# Designing a minibinder against a GPW/gp25 family protein

A helical tyrosine, offering both an aromatic face and a hydrogen-bonding hydroxyl, marks the site considered here on a GPW/gp25 family protein from Kordiimonadales. The design facing it is a 75-residue minibinder. Every structure and outcome below is computed, and none rests on a binding measurement.

Target sequence: MVTLEEDIVQSLIILLGTTPGERPMRPDYGCDLHRYLFEELDDSLCRYLRNLIQIAINRYEPRIDLNSVEYRADTAIGLIEFDIVYSVRTTSKVGNIVYPLYLEGGQPA

Starting binder: NLNYIFDEEEVKKLVREKFEHAELVETPRAFFKFMNFVFDEAEKRGELDIAKSVLKLFEDNPEKLKELIRKAKAQ

Predicted structure:
């Protein structure tokens, strides 16, 4: 048995880990975070991915109000961490998750 | 299925209002910058559907998006 708060965290992880098109009954469900795994890690890419996360959460997780999506990047290892902060609408409790994304490469030198 | 709604005139308007010298979305970096602008404007207007529409257009037919940007710059 999971609590409401645990279920919301699990739902967010599933949403962000699902590529659009994977769910035949809901082809727009998901967030396409992996499309640009081979791109150079820079601020424009991080902002774009943050915006995709905001759209996906606002569309597919109605139990929360999204407060912020912040990011921090470690270019040496190709890591972007998304700090997602939200309020649960029914309880007013604040929740947060950190969602890591590892890019696999950058541009050839 | 949710239907995708596209409005070419809204895209042209956004390009003209903010990107007087909008880059063509020829490279991933130019695309990120363009979409970040679209997201910012859609958020300011409370009209996130237009950002979703532009994103879907790019995913389905990137050459059409490039053409729309080119047309908006020519007016």
């Amino acid at each position: 048995m999971v609590t409401l708060e645990e279920d919301i965290v699990q739902s967010l992880i599933i949403l962000l880990g699902t590529t659009p098109g994977e769910r035949p009954m809901r082809p727009d469900y998901g967030c396409d975070l992996h499309r640009y795994l081979f791109e150079e890690l820079d601020d424009s890419l991080c902002r774009y991915l943050r915006n995709l996360i905001q759209i996906a959460i606002n569309r597919y997780e109605p139990r929360i109000d999204l407060n912020s999506v912040e990011y921090r990047a470690d270019t040496a290892i190709g890591l972007i961490e998304f700090d997602i902060v939200y309020s649960v609408r029914t309880t007013s409790k604040v929740g947060n998750i950190v969602y890591p994304l590892y890019l696999e490469g950058g541009q050839p030198a | 299925n949710l239907n995708y709604i596209f409005d070419e005139e809204e895209v042209k308007k956004l390009v003209r209002e903010k990107f007087e010298h909008a880059e063509l979305v020829e490279t991933p970096r130019a695309f990120f910058k363009f979409m970040n602008f679209v997201f910012d404007e859609a958020e300011k207007r409370g009209e996130l559907d237009i950002a979703k529409s532009v994103l879907k257009l790019f995913e389905d037919n990137p050459e059409k998006l490039k053409e729309l940007i080119r047309k908006a710059k020519a007016q």

That tyrosine is target Y48. At the start, binder helix 3 lays F31, F32, M35, N36 and F39 against it, while binder R29 and D40 form salt bridges nearby and helix 4 reaches target Y48, L52 and I55. Each round modifies the incumbent, the best design so far, and its substitutions are kept only if predicted binding improves.

Round 1. L2P+K52V changes a binder loop leucine with no lasting target contact and a helix 4 lysine that rests on target I55. In the model, the pair seems to enhance affinity, and it becomes the incumbent. V52 still meets target I55, P2 makes no steady contact, and binder R29 loses its salt bridge to target E40. Valine may suit a hydrophobic neighbour better than lysine does, but neither substitution is tested alone.

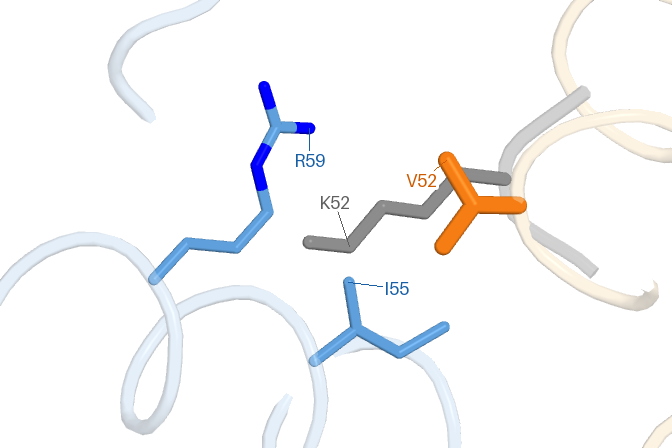
K52V beside target I55 and R59, with the old side chain gray, the new one orange and target residues blue. In every panel, a dashed line is a polar contact in that particular model; the text counts only contacts that most of the models share.

Round 2. F31I+N36E alters helix 3, where F31 touches target Y48 and N36 hydrogen-bonds to target N51 and the backbone of S44 and Y48. Following these substitutions, the binder is predicted to bind far more weakly. I31 has no stable contact, and E36 pairs with target R47 while binder D40 loses that salt bridge. The exchanged charge pair probably cannot repay the lost ring and hydrogen bonds.

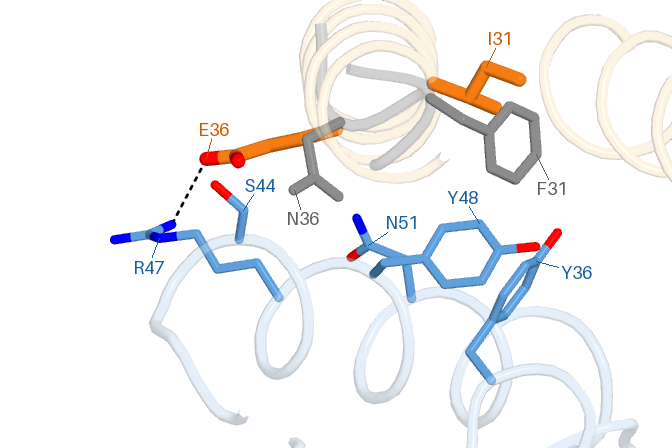
F31I+N36E with target Y36, S44, R47, Y48 and N51.

Round 3. P28Y+F39V replaces two helix 3 residues, a proline lying against target E39 and a phenylalanine spanning target Y48, N51 and I55. When the pair is applied, binding is expected to weaken. Y28 adds contact with target Y36, but V39 reaches only target N51. Valine appears too short to cover the hydrophobic surface, and contacts gained elsewhere evidently do not compensate.

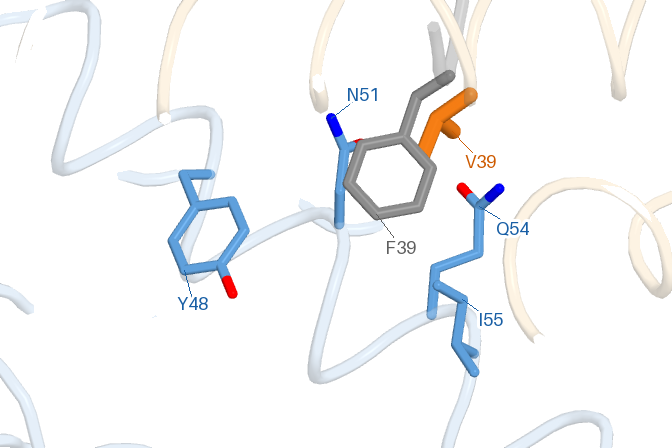
F39V with target Y48, N51, Q54 and I55.

Round 4. R29Q+F32E changes the helix 3 arginine paired with target D42 and the phenylalanine nestled among target Y36, S44, L45 and Y48. The variant is computed to bind much less tightly than the incumbent. No reliable bound arrangement emerges. A carboxylate in a largely hydrophobic hollow is a likely cause, though removing the arginine may contribute.

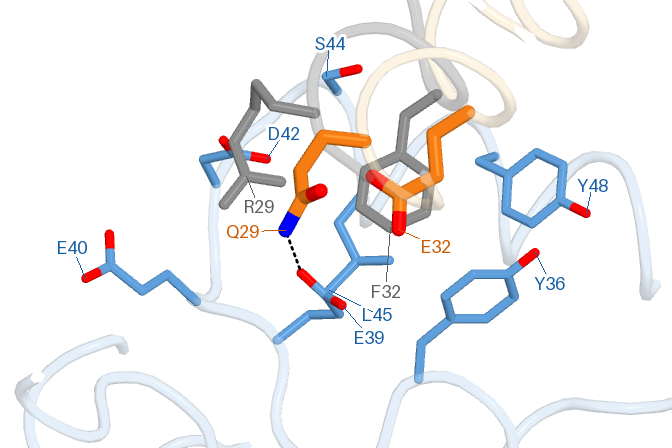
R29Q+F32E with target Y36, D42, S44, L45, Y48 and their neighbours.

Round 5. M35Y+N36W puts aromatic rings in place of the helix 3 methionine touching target Y48 and the adjacent asparagine that bonds to the target backbone. Predicted binding trails that of the incumbent by a wide margin. The binder cannot be placed with confidence, so crowding against the target helix and lost hydrogen bonds are only plausible explanations.

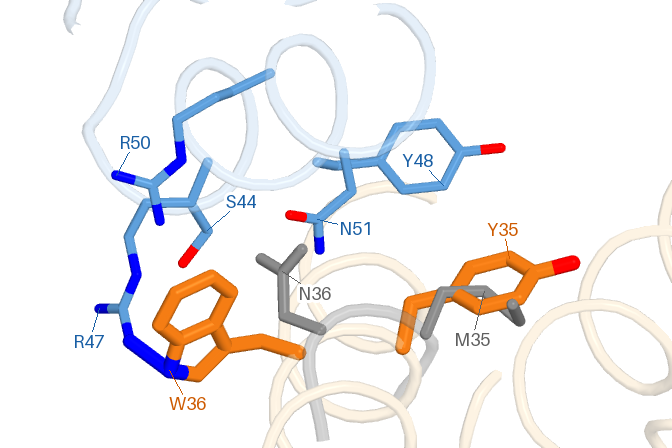
M35Y+N36W with target S44, R47, Y48, R50 and N51.

Round 6. P28M+N36H exchanges the proline beside target E39 and the same hydrogen-bonding asparagine. The pair seems to diminish modelled affinity sharply. The position of the binder is again uncertain. Histidine can donate and accept hydrogen bonds, but its ring may not reproduce the geometry of a small amide.

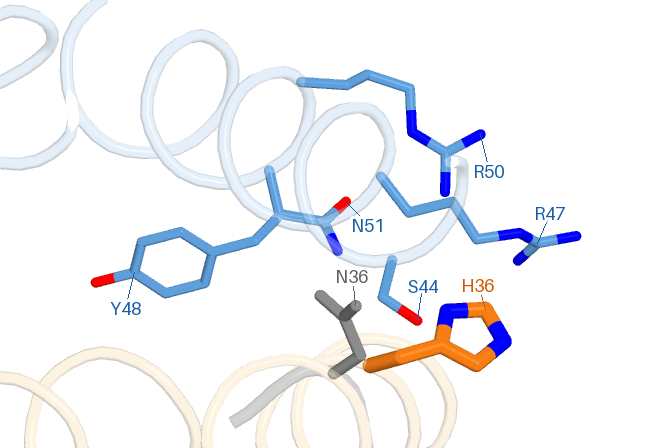
N36H with target S44, R47, Y48, R50 and N51.

Round 7. P28S+F39M revisits that proline and the phenylalanine covering target Y48, N51 and I55. Following the change, the binder is expected to hold the target much more weakly. Yet S28 hydrogen-bonds to target E39, and M39 keeps the partners of the ring. The contacts do not explain the loss, although both new residues are more flexible than the old.

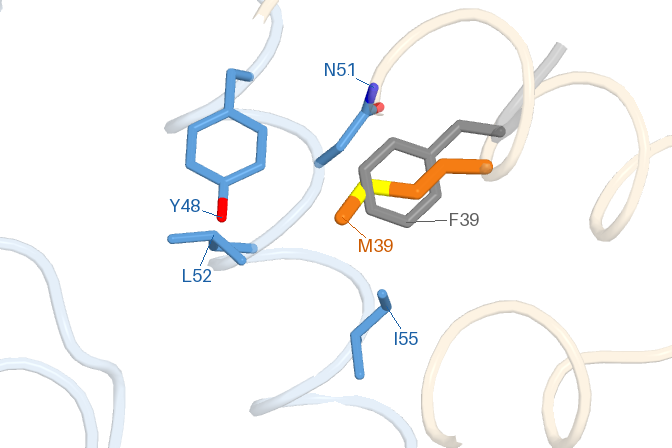
F39M with target Y48, N51, L52 and I55.

Round 8. R29Q+N36V replaces the arginine bridging to target D42 and the asparagine bonded to target S44, Y48 and N51. With both applied, the modelled association should weaken. Q29 only grazes the target, and V36 leans on target R47 and Y48 without hydrogen bonds. Nonpolar contact appears to be an incomplete replacement for these polar interactions.

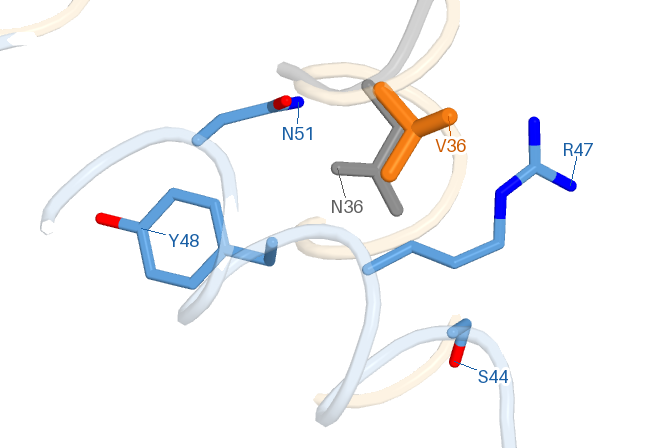
N36V with target S44, R47, Y48 and N51.

Round 9. A30L+L48K changes a helix 3 alanine and a loop leucine of the binder, neither in steady contact with the target. The variant is predicted to bind far more tightly than the incumbent and takes its place. Neither new side chain engages the target, but the binder shifts. Its N1 hydrogen-bonds to the backbone of target L66, its P2 backbone bonds to target N58, and its Y4 meets target I55 as its V52 leaves. The benefit may be indirect, through a pose that recruits the binder's N-terminal loop, and cannot be assigned to either substitution.

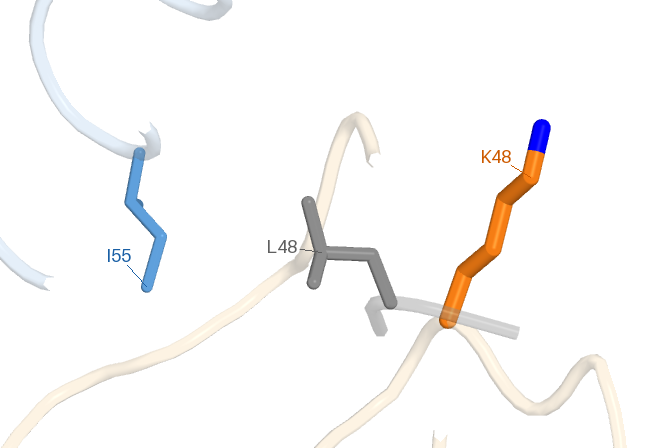
L48K with target I55.

Round 10. P2I+F39Y replaces the loop proline whose backbone bonds to target N58 and adds a hydroxyl to the ring over target Y48, N51 and I55. Computed binding falls short of the incumbent's. I2 only brushes the target, Y39 loses target Y48, and binder N36 loses its bond to target N51. A looser loop or a poorly accommodated hydroxyl could be responsible.

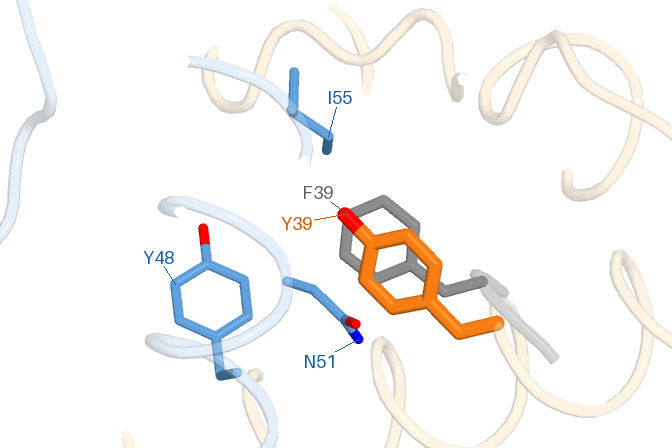
F39Y with target Y48, N51 and I55.

Round 11. L57V+K66L alters residues in binder helices 4 and 5 that have no persistent target contact. The pair seems to enhance predicted affinity and is carried forward. The new residues also stay out of the interface, and binder N36 gives up its bond to target N51. These contacts do not account for the gain, which might arise within the binder's own fold.

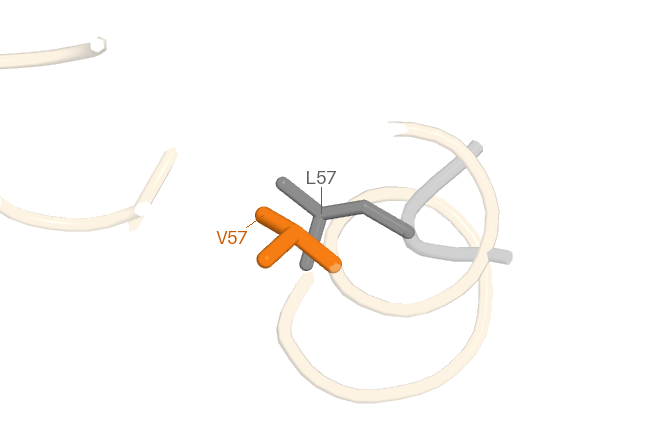
L57V, with no target residue near enough to be drawn.

Round 12. F6M+N36E changes a loop phenylalanine that now lies on target Y48, L52 and I55, together with the asparagine bonded to the backbone of target S44 and Y48. Following these substitutions, predicted binding is far weaker. The model finds no convincing placement. As in round 2, glutamate may be unable to stand in for an amide donor, and losing the ring may add to the cost.

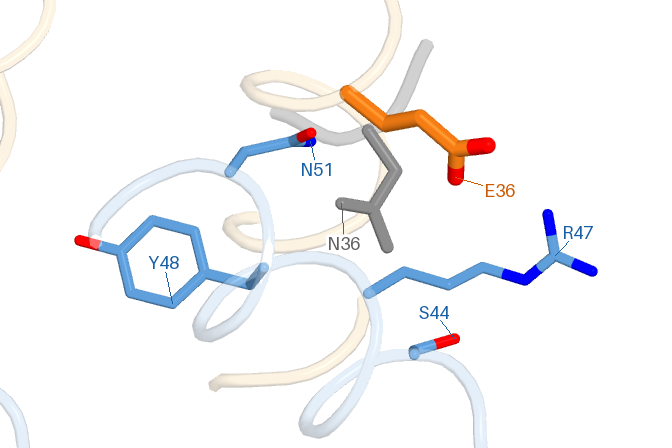
N36E with target S44, R47, Y48 and N51.

Round 13. N1D+F39Y alters the binder's first residue, which bonds to the backbone of target L66, and the phenylalanine over target Y48, N51 and I55. When the pair is applied, binding is expected to weaken greatly. D1 has no lasting contact, while Y39 this time retains the old partners. This suggests that the terminal hydrogen bond matters, although a cost from the tyrosine cannot be excluded.

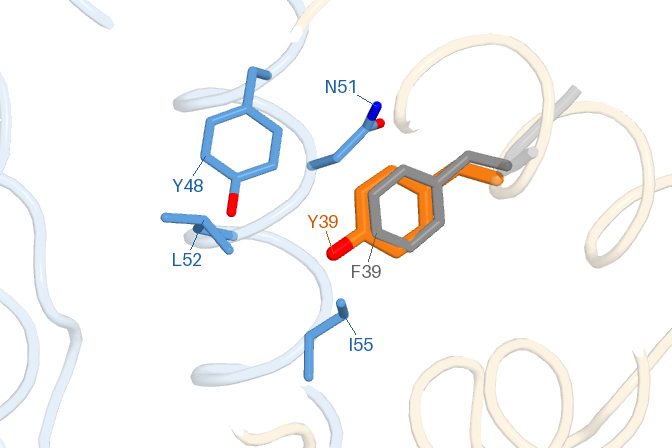
F39Y with target Y48, N51, L52 and I55.

Round 14. F6I+E8P replaces the loop ring on target Y48, L52 and I55 and a helix 1 glutamate that pairs with target R35 and hydrogen-bonds to target Y36 and Y48. The variant is modelled as binding much less tightly than the incumbent. Both new residues merely skim the surface, and binder N1 and P2 lose their hydrogen bonds. Without the ring and the carboxylate, the whole N-terminal segment appears to loosen.

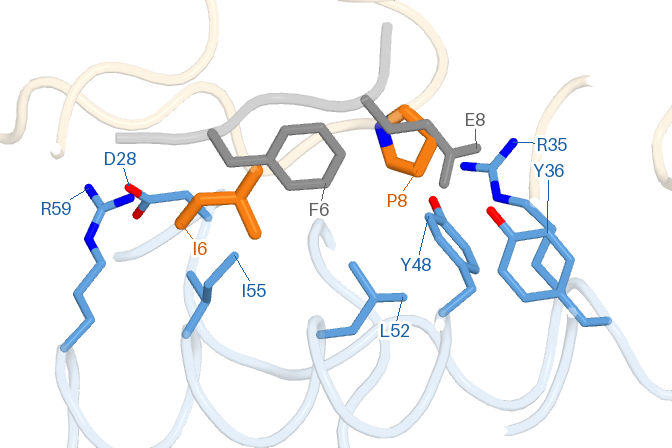
F6I+E8P with target R35, Y36, Y48, L52, I55 and nearby residues.

Round 15. P2Q+E8I changes the proline bonded to target N58 and the same glutamate. Predicted binding lags far behind that of the incumbent. Q2 preserves the backbone bond, but I8 scarcely reaches target Y48, and binder F6, E9 and K12 lose contacts with target Y48, R35 and Y36, respectively. The glutamate is the likelier source of the loss, since isoleucine cannot sustain its polar network.

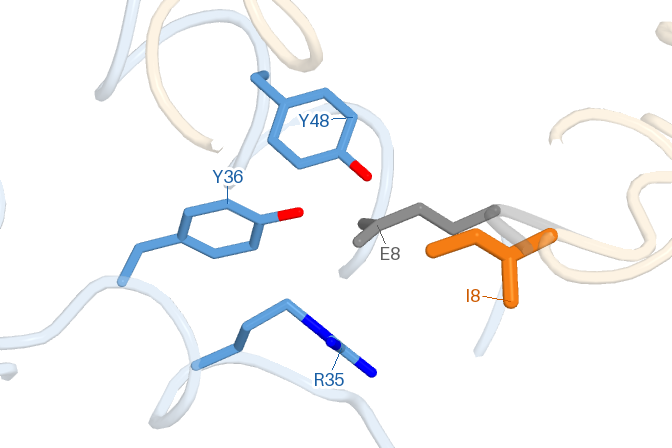
E8I with target R35, Y36 and Y48.

Round 16. F6M+R29K exchanges the phenylalanine on target Y48, L52 and I55 and an arginine that now hardly meets target D42. The pair seems to diminish computed affinity severely. K29 gains a salt bridge to target D42, but M6 makes no steady contact, the pose moves, and binder N1 and P2 let go. As in rounds 12 and 14, the loop may need its aromatic anchor.

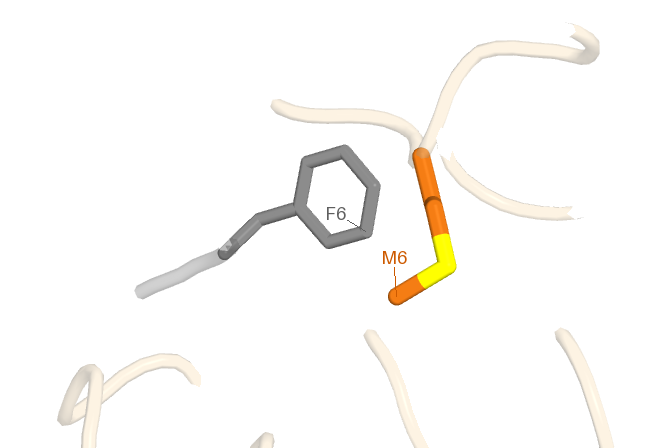
F6M, with the old binder laid onto the new pose and no target residue close enough to be drawn.

Round 17. P28Y+F31R replaces the proline against target E39 and the helix 3 ring touching target Y36 and Y48. Following the change, the binder is predicted to bind much more weakly. R31 pairs with target E39, which Y28 only grazes, and the binder shifts, losing the hydrogen bonds of its N1 and P2. A new salt bridge again seems a poor trade for aromatic packing.

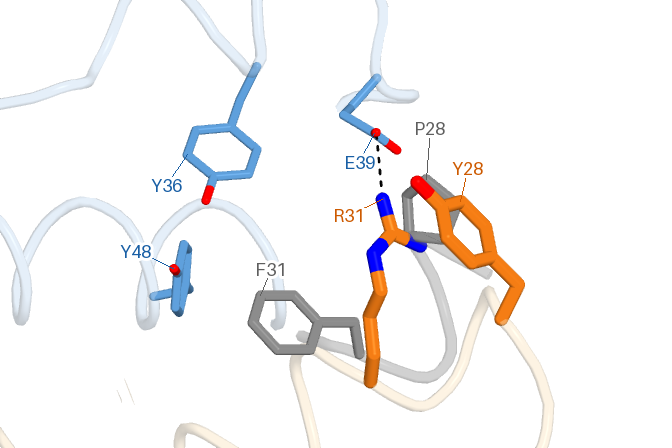
P28Y+F31R with target Y36, E39 and Y48.

Round 18. I5L+M35L changes a loop isoleucine with no regular target contact and the helix 3 methionine on target Y48. With both applied, modelled binding should weaken greatly. L5 remains free of the target and L35 still touches target Y48, so the contacts leave the result unexplained. Altered branching might disturb packing in either place.

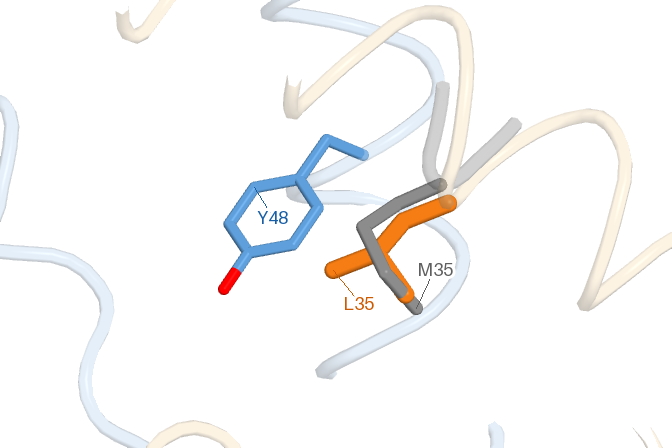
M35L with target Y48.

The best design is the incumbent from round 11, which carries L2P+A30L+L48K+K52V+L57V+K66L and is predicted to bind far better than the starting binder.

Final binder: NPNYIFDEEEVKKLVREKFEHAELVETPRLFFKFMNFVFDEAEKRGEKDIAVSVLKVFEDNPEKLLELIRKAKAQ

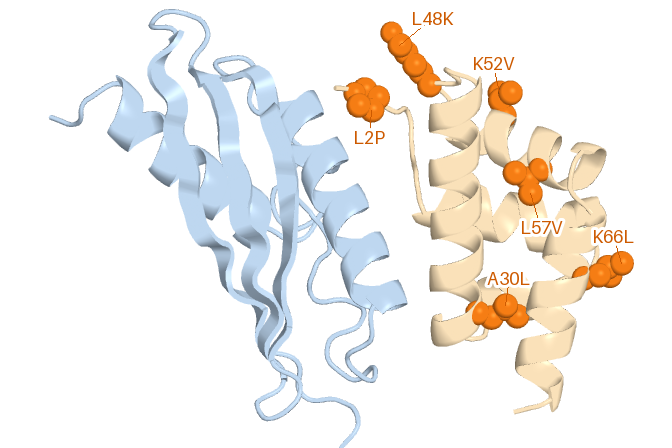
The final complex, with the target pale blue, the binder pale orange and side chains that differ from the start as orange spheres.

The predictions favor a binder that surrounds target Y48 and its neighbours Y36, L45, L52 and I55 with hydrophobic side chains: phenylalanines at binder positions 6, 31, 32 and 39, and methionine at 35. They also favor well-placed polar groups. Binder N36 bonds to the target's helical backbone, binder E8 links target R35, Y36 and Y48, and binder N1 and P2 hold the terminus against target L66 and N58. In support, binder E9 and D40 pair with target R35 and R47, and binder P28 rests on target E39.

Because substitutions come in pairs, each preference is an inference. The predictions argue against making the phenylalanines aliphatic, hydroxylated or charged, replacing binder N36 or E8, or accepting a new salt bridge at the expense of packing. The predicted gains all leave those residues in place and come from changes at the edge of the interface or outside it.